# Side-chain swaps in a minibinder against a Bacillus S-layer protein

The target was an S-layer protein from the Bacillus cereus group, possibly a single domain of it: MHYFDKSGILSRGMQQVDGKPYYFSYESEPKSGWMKLEYDWYLLHPNGALQTGDFTYKDKVFSFNNDGEMIKGWITLESLVKKVYPEPDLKKVLRAKRVDTGELIEVTGKVGSWYEVKYKGEKGYVRIHDAIIFDQEAKTPLSLLDGKLKIFEGVFNYIKSDEPLLNNTLKTLQDLENSTTDSIELWNNVAKDAEDAKRDLEEQKKQILEFDQKMKVLGKKLKMTGTA

The starting minibinder had 86 residues: SEEQKNKIRAMAALVLFKIEEIYGEILEALEEAGASEEILDRVEAEYLDTSEKFSEAVQRFIDDPEAESFEFEFPNGVKRKFYRLN

In silico complex, binder last:
């Protein structure tokens, strides 16, 4: 469907028509169905209207705000980034939980460019950029494979024609891999030292309290002797 | 050359993914051992610092075409010199 403005010029993209959100597809875009624009998922109807409110699709309830942005629904994750974060913050990547390819995730809300999700009974966050509506196909087959392995293979093959860069990179990766056990052991020692220091501090506090109590008793005795 | 810059960026991506993998293994092992949240936060902070410093070193190398190499020491003691060739 196309929208013409008051001048008769063809209008494309996002429009408000009588206070309701519409999207008038460009030539290369689908004219209806699920549509992702920048950081939001939409459901586009054949007349150009964007779905708002609650909508049941394949026995699952989705919800859209008044601008047509999905705020509740059901997704899977791109194979290159399959993580549920504990907070809506990319700096928390080491704390994120891995998600199996194709695993179904419930979207319960939206916080900026993140979906709030319920995953294995717990609240979590996924980037909207990484989300795919549960029954939709990713645009490339790479989304169906372990993304880390495919990234390594692709980038490795890209640089292999530069032999010094390739050799240095491979040696770096091998040395980092080989030292992983040593790094874990170092951090275990740091953790043990911190626990020992905490225990020593707690013992010192206990001894200070006992000393203070003894001094109060002694001061009480001295005060009685002096007043006598 | 843009092609050479892209190869340097590709190398950097591989190293950054490995750094993330290593620190993830460290954090997981420490969680299993019962390490305090304070210790886990320190591991996370070291990961972020290392990733940022490596990314900055790579960007400086890309931005300085006269530099033939840069050297980076990872917190686990691994040292590497990266060369601009081809």

The site was mostly helical. Binder helix 1 lay along a largely hydrophobic stretch running from target Phe152 and Val155 past Leu176 to Trp187. Helix 2 reached from Trp187 to the target's Val93, Leu94 and nearby basic residues, while the binder's two strands and adjoining loops followed the target from Pro164 to Ser179.

Structures and changes in binding were all predicted by computer, with nothing measured at the bench. Each round applied its swaps to the parent sequence, meaning the best design up to that point, and was ranked against it.

## Round 1: Met11Trp + Val43Phe + Leu48Ala

Met11Trp + Val43Phe + Leu48Ala ranked lower than the parent sequence. Binder Met11 had rested on target Thr169, Val43 on target Trp187 and Leu48 on target Lys91. The variant could not be placed reliably, so crowding by the larger aromatic rings is only a possible explanation.

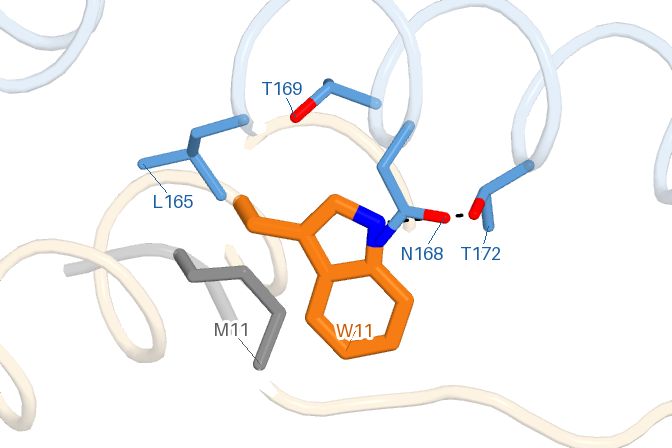
Met11Trp is shown with the old side chain in gray, the new one in orange, and target Leu165, Asn168, Thr169 and Thr172 in blue. In every panel, a dashed line is a polar contact in that particular model; the text counts only contacts that most of the models share.

## Round 2: Phe17Met + Tyr23Val + Leu85Trp

The design with Phe17Met + Tyr23Val + Leu85Trp also came out lower. It gave up the rings that had met target Ile151 and Leu94, and enlarged the side chain beside target Pro164. No dependable pose emerged to show which change mattered.

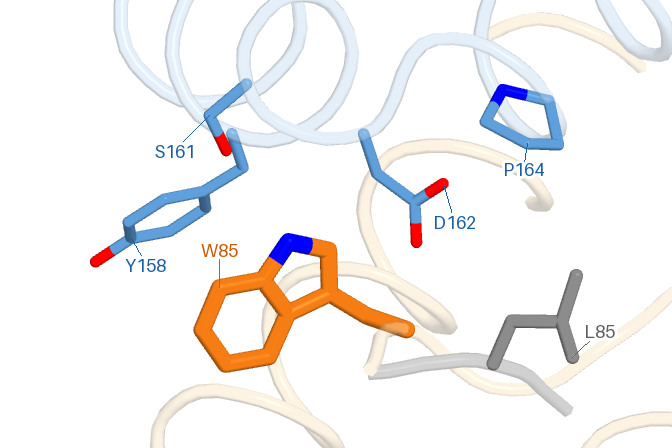
Leu85Trp appears with target Tyr158, Ser161, Asp162 and Pro164.

## Round 3: Leu14Phe + Glu20Met + Lys81Met

Leu14Phe + Glu20Met + Lys81Met ranked lower, leaving the starting design in place. Binder Leu14 had nestled among target Phe152, Val155 and Thr169, where a ring may fit poorly, and methionine could not replace Glu20's salt bridge to target Lys83. Binder Lys81 had hydrogen-bonded to target Asn168 through its backbone, which a swap need not disturb. The new contacts were too uncertain to read.

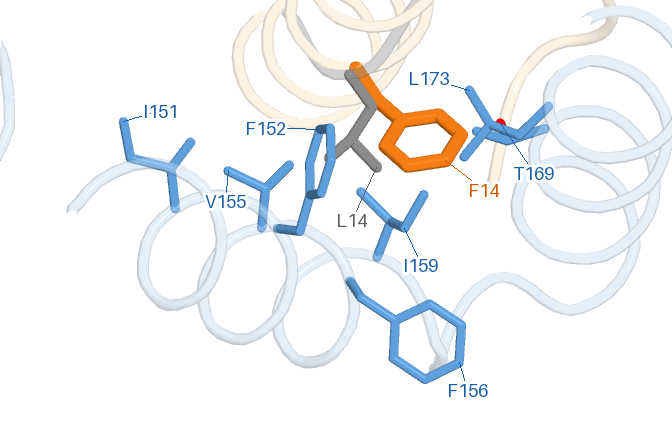
Leu14Phe is laid onto the earlier pose, among target Ile151, Phe152, Val155, Phe156, Ile159, Thr169 and Leu173.

## Round 4: Ala33Gln + Tyr47Phe

With Ala33Gln + Tyr47Phe, the design ranked far higher and became the parent sequence. Binder Gln33 only grazed target Asn188, as the alanine had. Binder Tyr47 had leaned on target Val93 and Leu94, whereas Phe47 found no consistent partner. These contacts do not explain so large a gain.

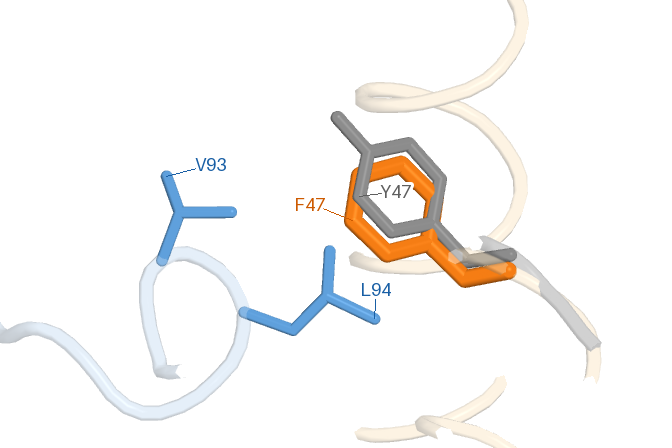
Tyr47Phe is drawn with target Val93 and Leu94.

## Round 5: Ile22Thr + Asn76Met

Ile22Thr + Asn76Met placed far lower. Binder Ile22 had spanned target Leu176 and Thr180, but the smaller, polar threonine reached only Thr180. Binder Met76 merely brushed target Ser179, to which the asparagine had hydrogen-bonded. Elsewhere, binder Val15 gained target Thr172, while Glu46 left target Trp187 and Val78 left target Leu176. Poorer coverage of that leucine plausibly contributed.

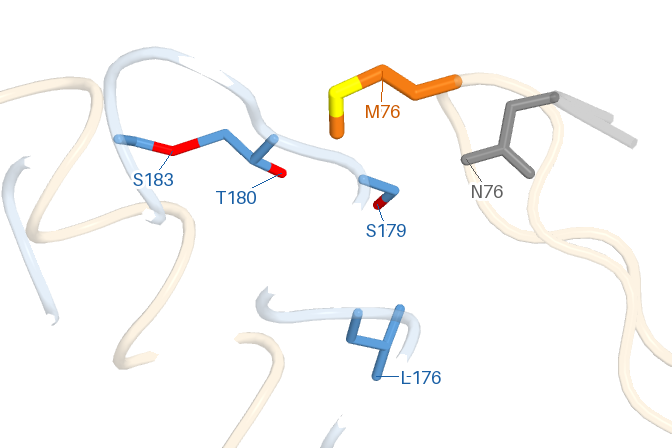
Asn76Met is seen with target Leu176, Ser179, Thr180 and Ser183.

## Round 6: Ile22Thr + Arg42Gln + Asn76Met

The ranking was again far lower for Ile22Thr + Arg42Gln + Asn76Met. Binder Gln42 kept the arginine's contact with target Trp187, and Met76 now settled against target Ser179, Asp182 and Ser183. However, binder Thr22 only skimmed the surface, and Val78 again lost target Leu176. Since better packing at position 76 brought no rescue, the threonine looked the likelier liability, although it was never tested alone.

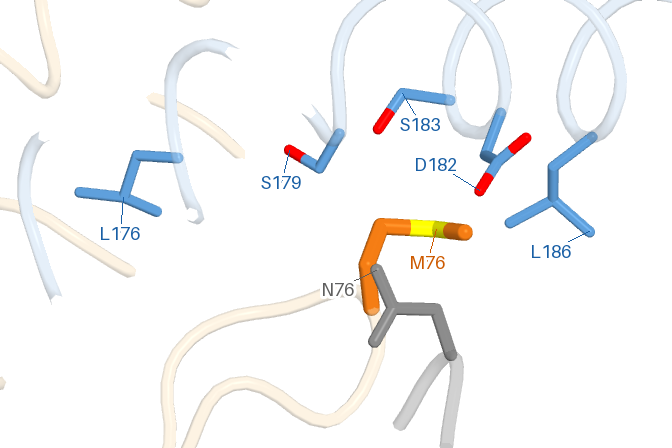
Asn76Met is shown beside target Leu176, Ser179, Asp182, Ser183 and Leu186.

## Round 7: Asp41Glu + Asn76Leu

Asp41Glu + Asn76Leu ranked far lower too. Binder Asp41 had no regular partner in this parent sequence, and leucine at 76 could not make the asparagine's side-chain hydrogen bonds near target Ser179. Without a trustworthy pose, the cause remained open.

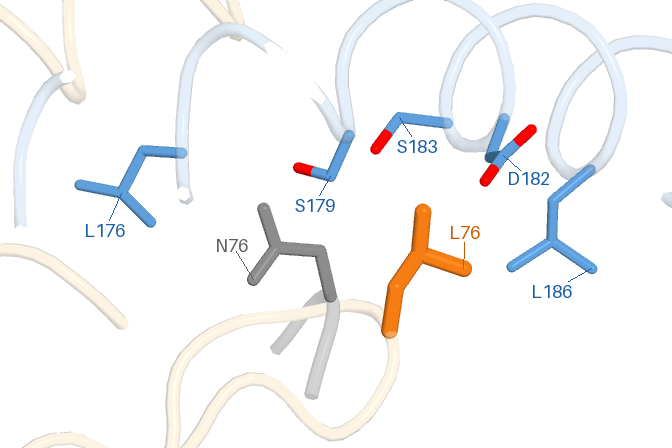
Asn76Leu appears with target Leu176, Ser179, Asp182, Ser183 and Leu186.

## Round 8: Lys7Ile + Leu85Tyr

A far lower rank followed Lys7Ile + Leu85Tyr. Binder Lys7 had lain against target Tyr158, and Leu85 against target Asp162, Pro164 and Leu165. Neither replacement held a contact, and the binder shifted, separating Leu14 from target Val155, Val78 from target Leu176 and the Lys81 backbone from target Asn168. This end of the interface may help hold the rest in register.

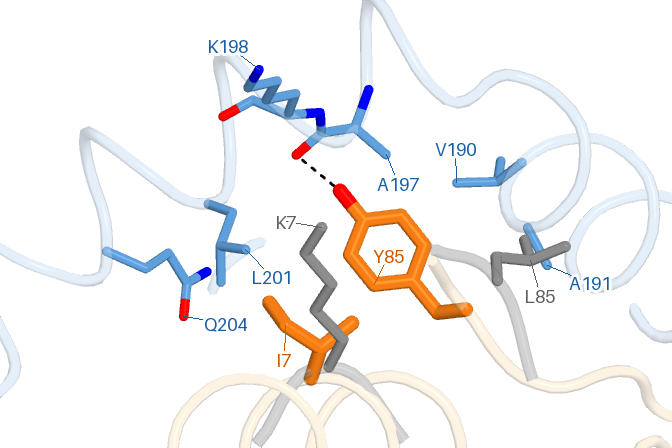
Lys7Ile + Leu85Tyr is shown with the old binder laid onto the new pose, alongside target Val190, Ala191, Ala197, Lys198, Leu201 and Gln204.

## Round 9: Glu31Arg + Ala35Ser + Phe47Tyr

Glu31Arg + Ala35Ser + Phe47Tyr ranked higher and was carried forward, with Gln33 retained from round 4. The restored Tyr47 now lay against target Leu80 and Val81, a different patch from its original one. Binder Phe17 picked up target Ile151, and Glu37 formed a salt bridge with target Arg98. Binder Ser35 made no lasting contact, and Arg31 sat near the like charge of target Arg98, normally a penalty. Better seating of helix 2 may have outweighed that, but no single swap can take the credit.

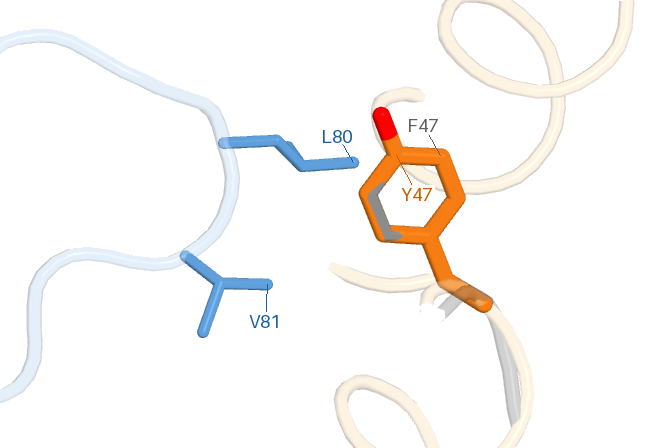
Phe47Tyr is drawn with target Leu80 and Val81, the old binder superposed on the new pose.

## Round 10: Leu14Phe + Leu30Asn + Tyr47Phe

Against the new parent sequence, Leu14Phe + Leu30Asn + Tyr47Phe ranked far lower. Binder Phe14 reached target Phe156 and Ile159 but gave up Leu173, and Asn30 lost the leucine's hold on target Trp187. The pose moved, taking binder Phe47 to target Val93 and Leu94, and pulling Lys7 off target Ile159 and Ser161 and Phe17 off target Ile151. The extra packing at position 14 apparently did not repay these losses.

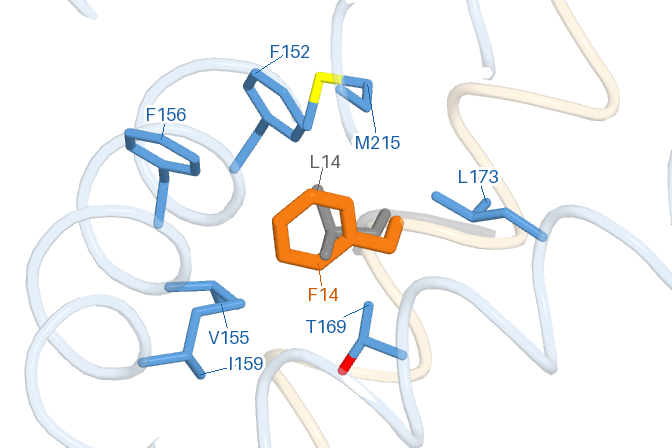
Leu14Phe is shown among target Phe152, Val155, Phe156, Ile159, Thr169, Leu173 and Met215, with the old binder laid onto the new pose.

## Round 11: Arg42His + Leu48Glu + Phe82Leu

Arg42His + Leu48Glu + Phe82Leu came in far lower. Binder Arg42 had pressed on target Trp187, Phe82 on target Thr172, and Leu48 on target Val81, Leu90 and Val93. Burying a carboxylate in that last, greasy patch would be expected to cost binding, though the variant gave no reliable pose to check this against.

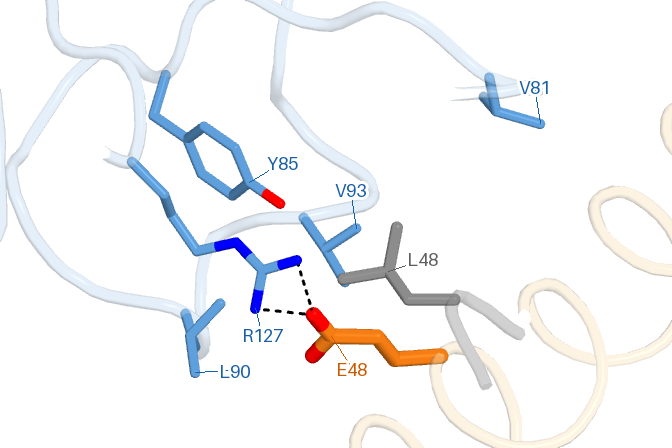
Leu48Glu appears with target Val81, Tyr85, Leu90, Val93 and Arg127.

## Round 12: Glu44Phe + Phe74Trp + Tyr83Phe

The variant Glu44Phe + Phe74Trp + Tyr83Phe likewise ranked far lower. Binder Glu44 had formed salt bridges with target Lys83 and Arg98, and Phe74 had covered target Thr172 and Leu176. The binder's own Tyr83 had no stable contact. Lost charge pairing and an oversized ring at 74 are both plausible causes, but the placement was too uncertain to tell.

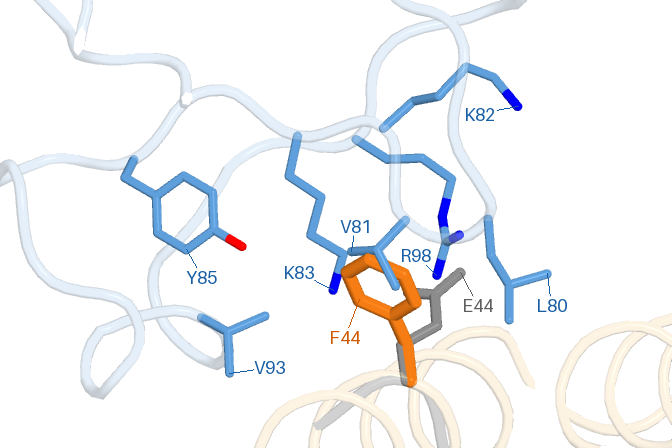
Glu44Phe is laid onto the earlier pose, with target Leu80, Val81, Lys82, Lys83, Tyr85, Val93 and Arg98.

## Round 13: Asn76Met + Leu85Phe

Asn76Met + Leu85Phe ranked higher, and both swaps joined the parent sequence. Binder Met76 gave up the hydrogen bond to target Ser179 but stayed against it and also reached Leu176. Binder Phe85 kept target Pro164 and extended onto Leu165 and Asn168. Binder Lys7 exchanged its hydrogen bond to target Ser161 for a salt bridge with Asp162 and contact with Leu165.

Broader hydrophobic coverage probably helped, though the two swaps were not separated. Met76 was at least tolerated with Ile22 present, which strengthened the case against Thr22 in rounds 5 and 6.

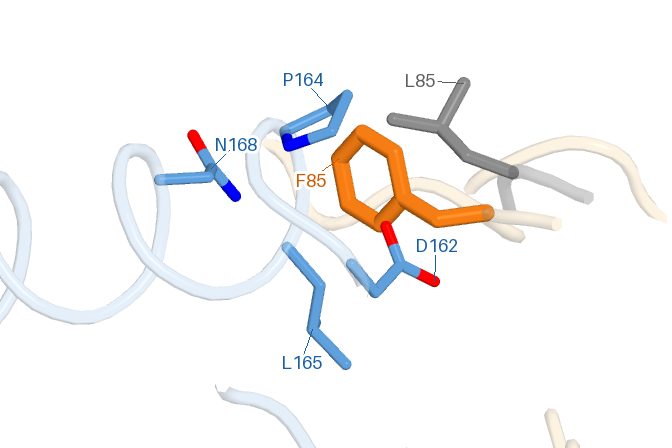
Leu85Phe is seen with target Asp162, Pro164, Leu165 and Asn168.

## Round 14: Lys18Arg + Ile22Leu

Lys18Arg + Ile22Leu ranked far lower, conservative as both swaps were. Binder Arg18 preserved the lysine's contacts with target Leu173 and Leu176 and its salt bridge to Glu177. Binder Leu22, however, met target Thr180 instead of Leu176, and Met76 slid from that leucine to target Ser183. As with threonine, this suggests that isoleucine's particular shape helps keep target Leu176 covered, although a cost from the arginine cannot be excluded.

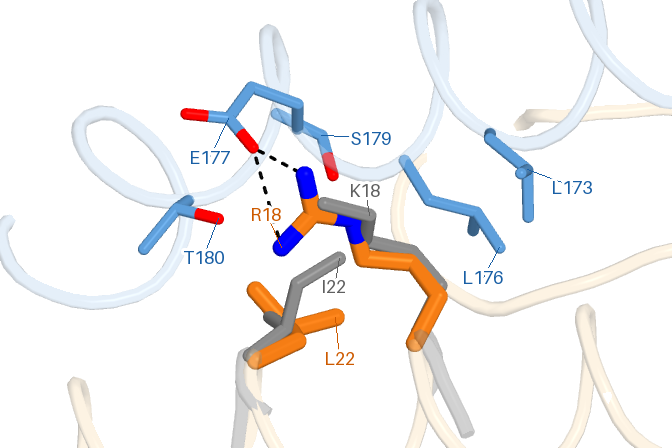
Lys18Arg + Ile22Leu is drawn with target Leu173, Leu176, Glu177, Ser179 and Thr180.

## Round 15: Asp41Leu + Glu44Lys

With Asp41Leu + Glu44Lys, the design placed far lower. Both binder acids had paired with target Lys83 and Arg98, and neither replacement found a steady partner. Binder Leu27 also lost target Leu80, and Ala45 lost target Leu94. Removing one negative charge and reversing another opposite a basic patch most likely loosened this side of the interface.

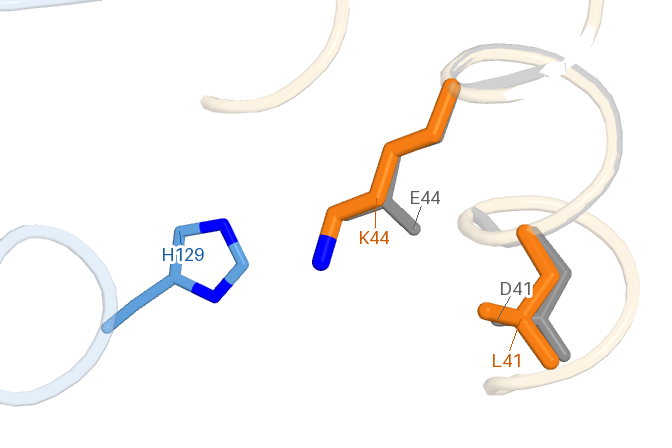
Asp41Leu + Glu44Lys is shown with target His129, the old binder superposed on the new pose.

## The final design

The best design came from round 13 and ranked far higher than the start, with a confidently predicted interface. It carried Glu31Arg + Ala33Gln + Ala35Ser + Asn76Met + Leu85Phe, with position 47 back at tyrosine. In this complex, binder Gln33 hydrogen-bonded to target Asn188.

Its sequence was: SEEQKNKIRAMAALVLFKIEEIYGEILEALREQGSSEEILDRVEAEYLDTSEKFSEAVQRFIDDPEAESFEFEFPMGVKRKFYRFN

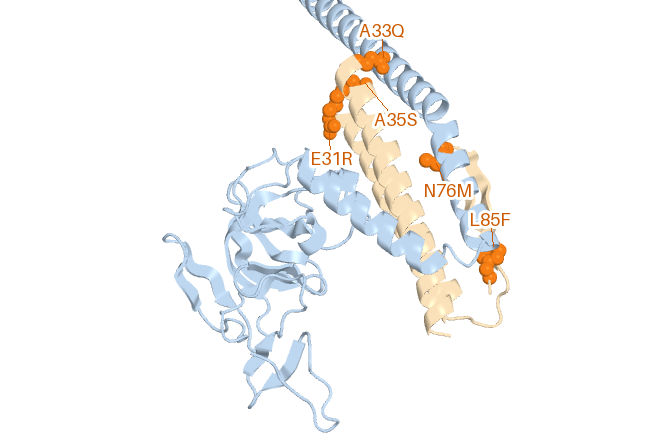
The whole final complex is shown with the target in pale blue, the binder in pale orange and the side chains that differ from the start as orange spheres.

## What this target wants from a binder

The predictions favor closely fitted hydrophobic side chains along the target's helices: binder Leu14 against target Phe152 and Val155, and binder Ile26, Leu30 and Val43 around target Trp187. Target Leu176 appears central, covered by binder Ile22, Phe74, Met76 and Val78, and by Lys18, which also pairs with target Glu177. At one end, the favored arrangement has binder Lys7 on target Tyr158 and Asp162, with Phe85 over target Pro164 and Leu165.

On helix 2, the predictions favor acids at binder positions 37, 41 and 44, facing the basic patch of target Lys83 and Arg98. Beside them, binder Tyr47 and Leu48 cover the nonpolar surface around target Val81.

The changes to avoid are replacing binder Ile22 or Lys7, removing the acids at 41 and 44, making positions 30 or 48 polar, and putting larger rings at 11, 14, 43 or 74. All were tried alongside other swaps, so each warning is an inference from the combinations that ranked lower.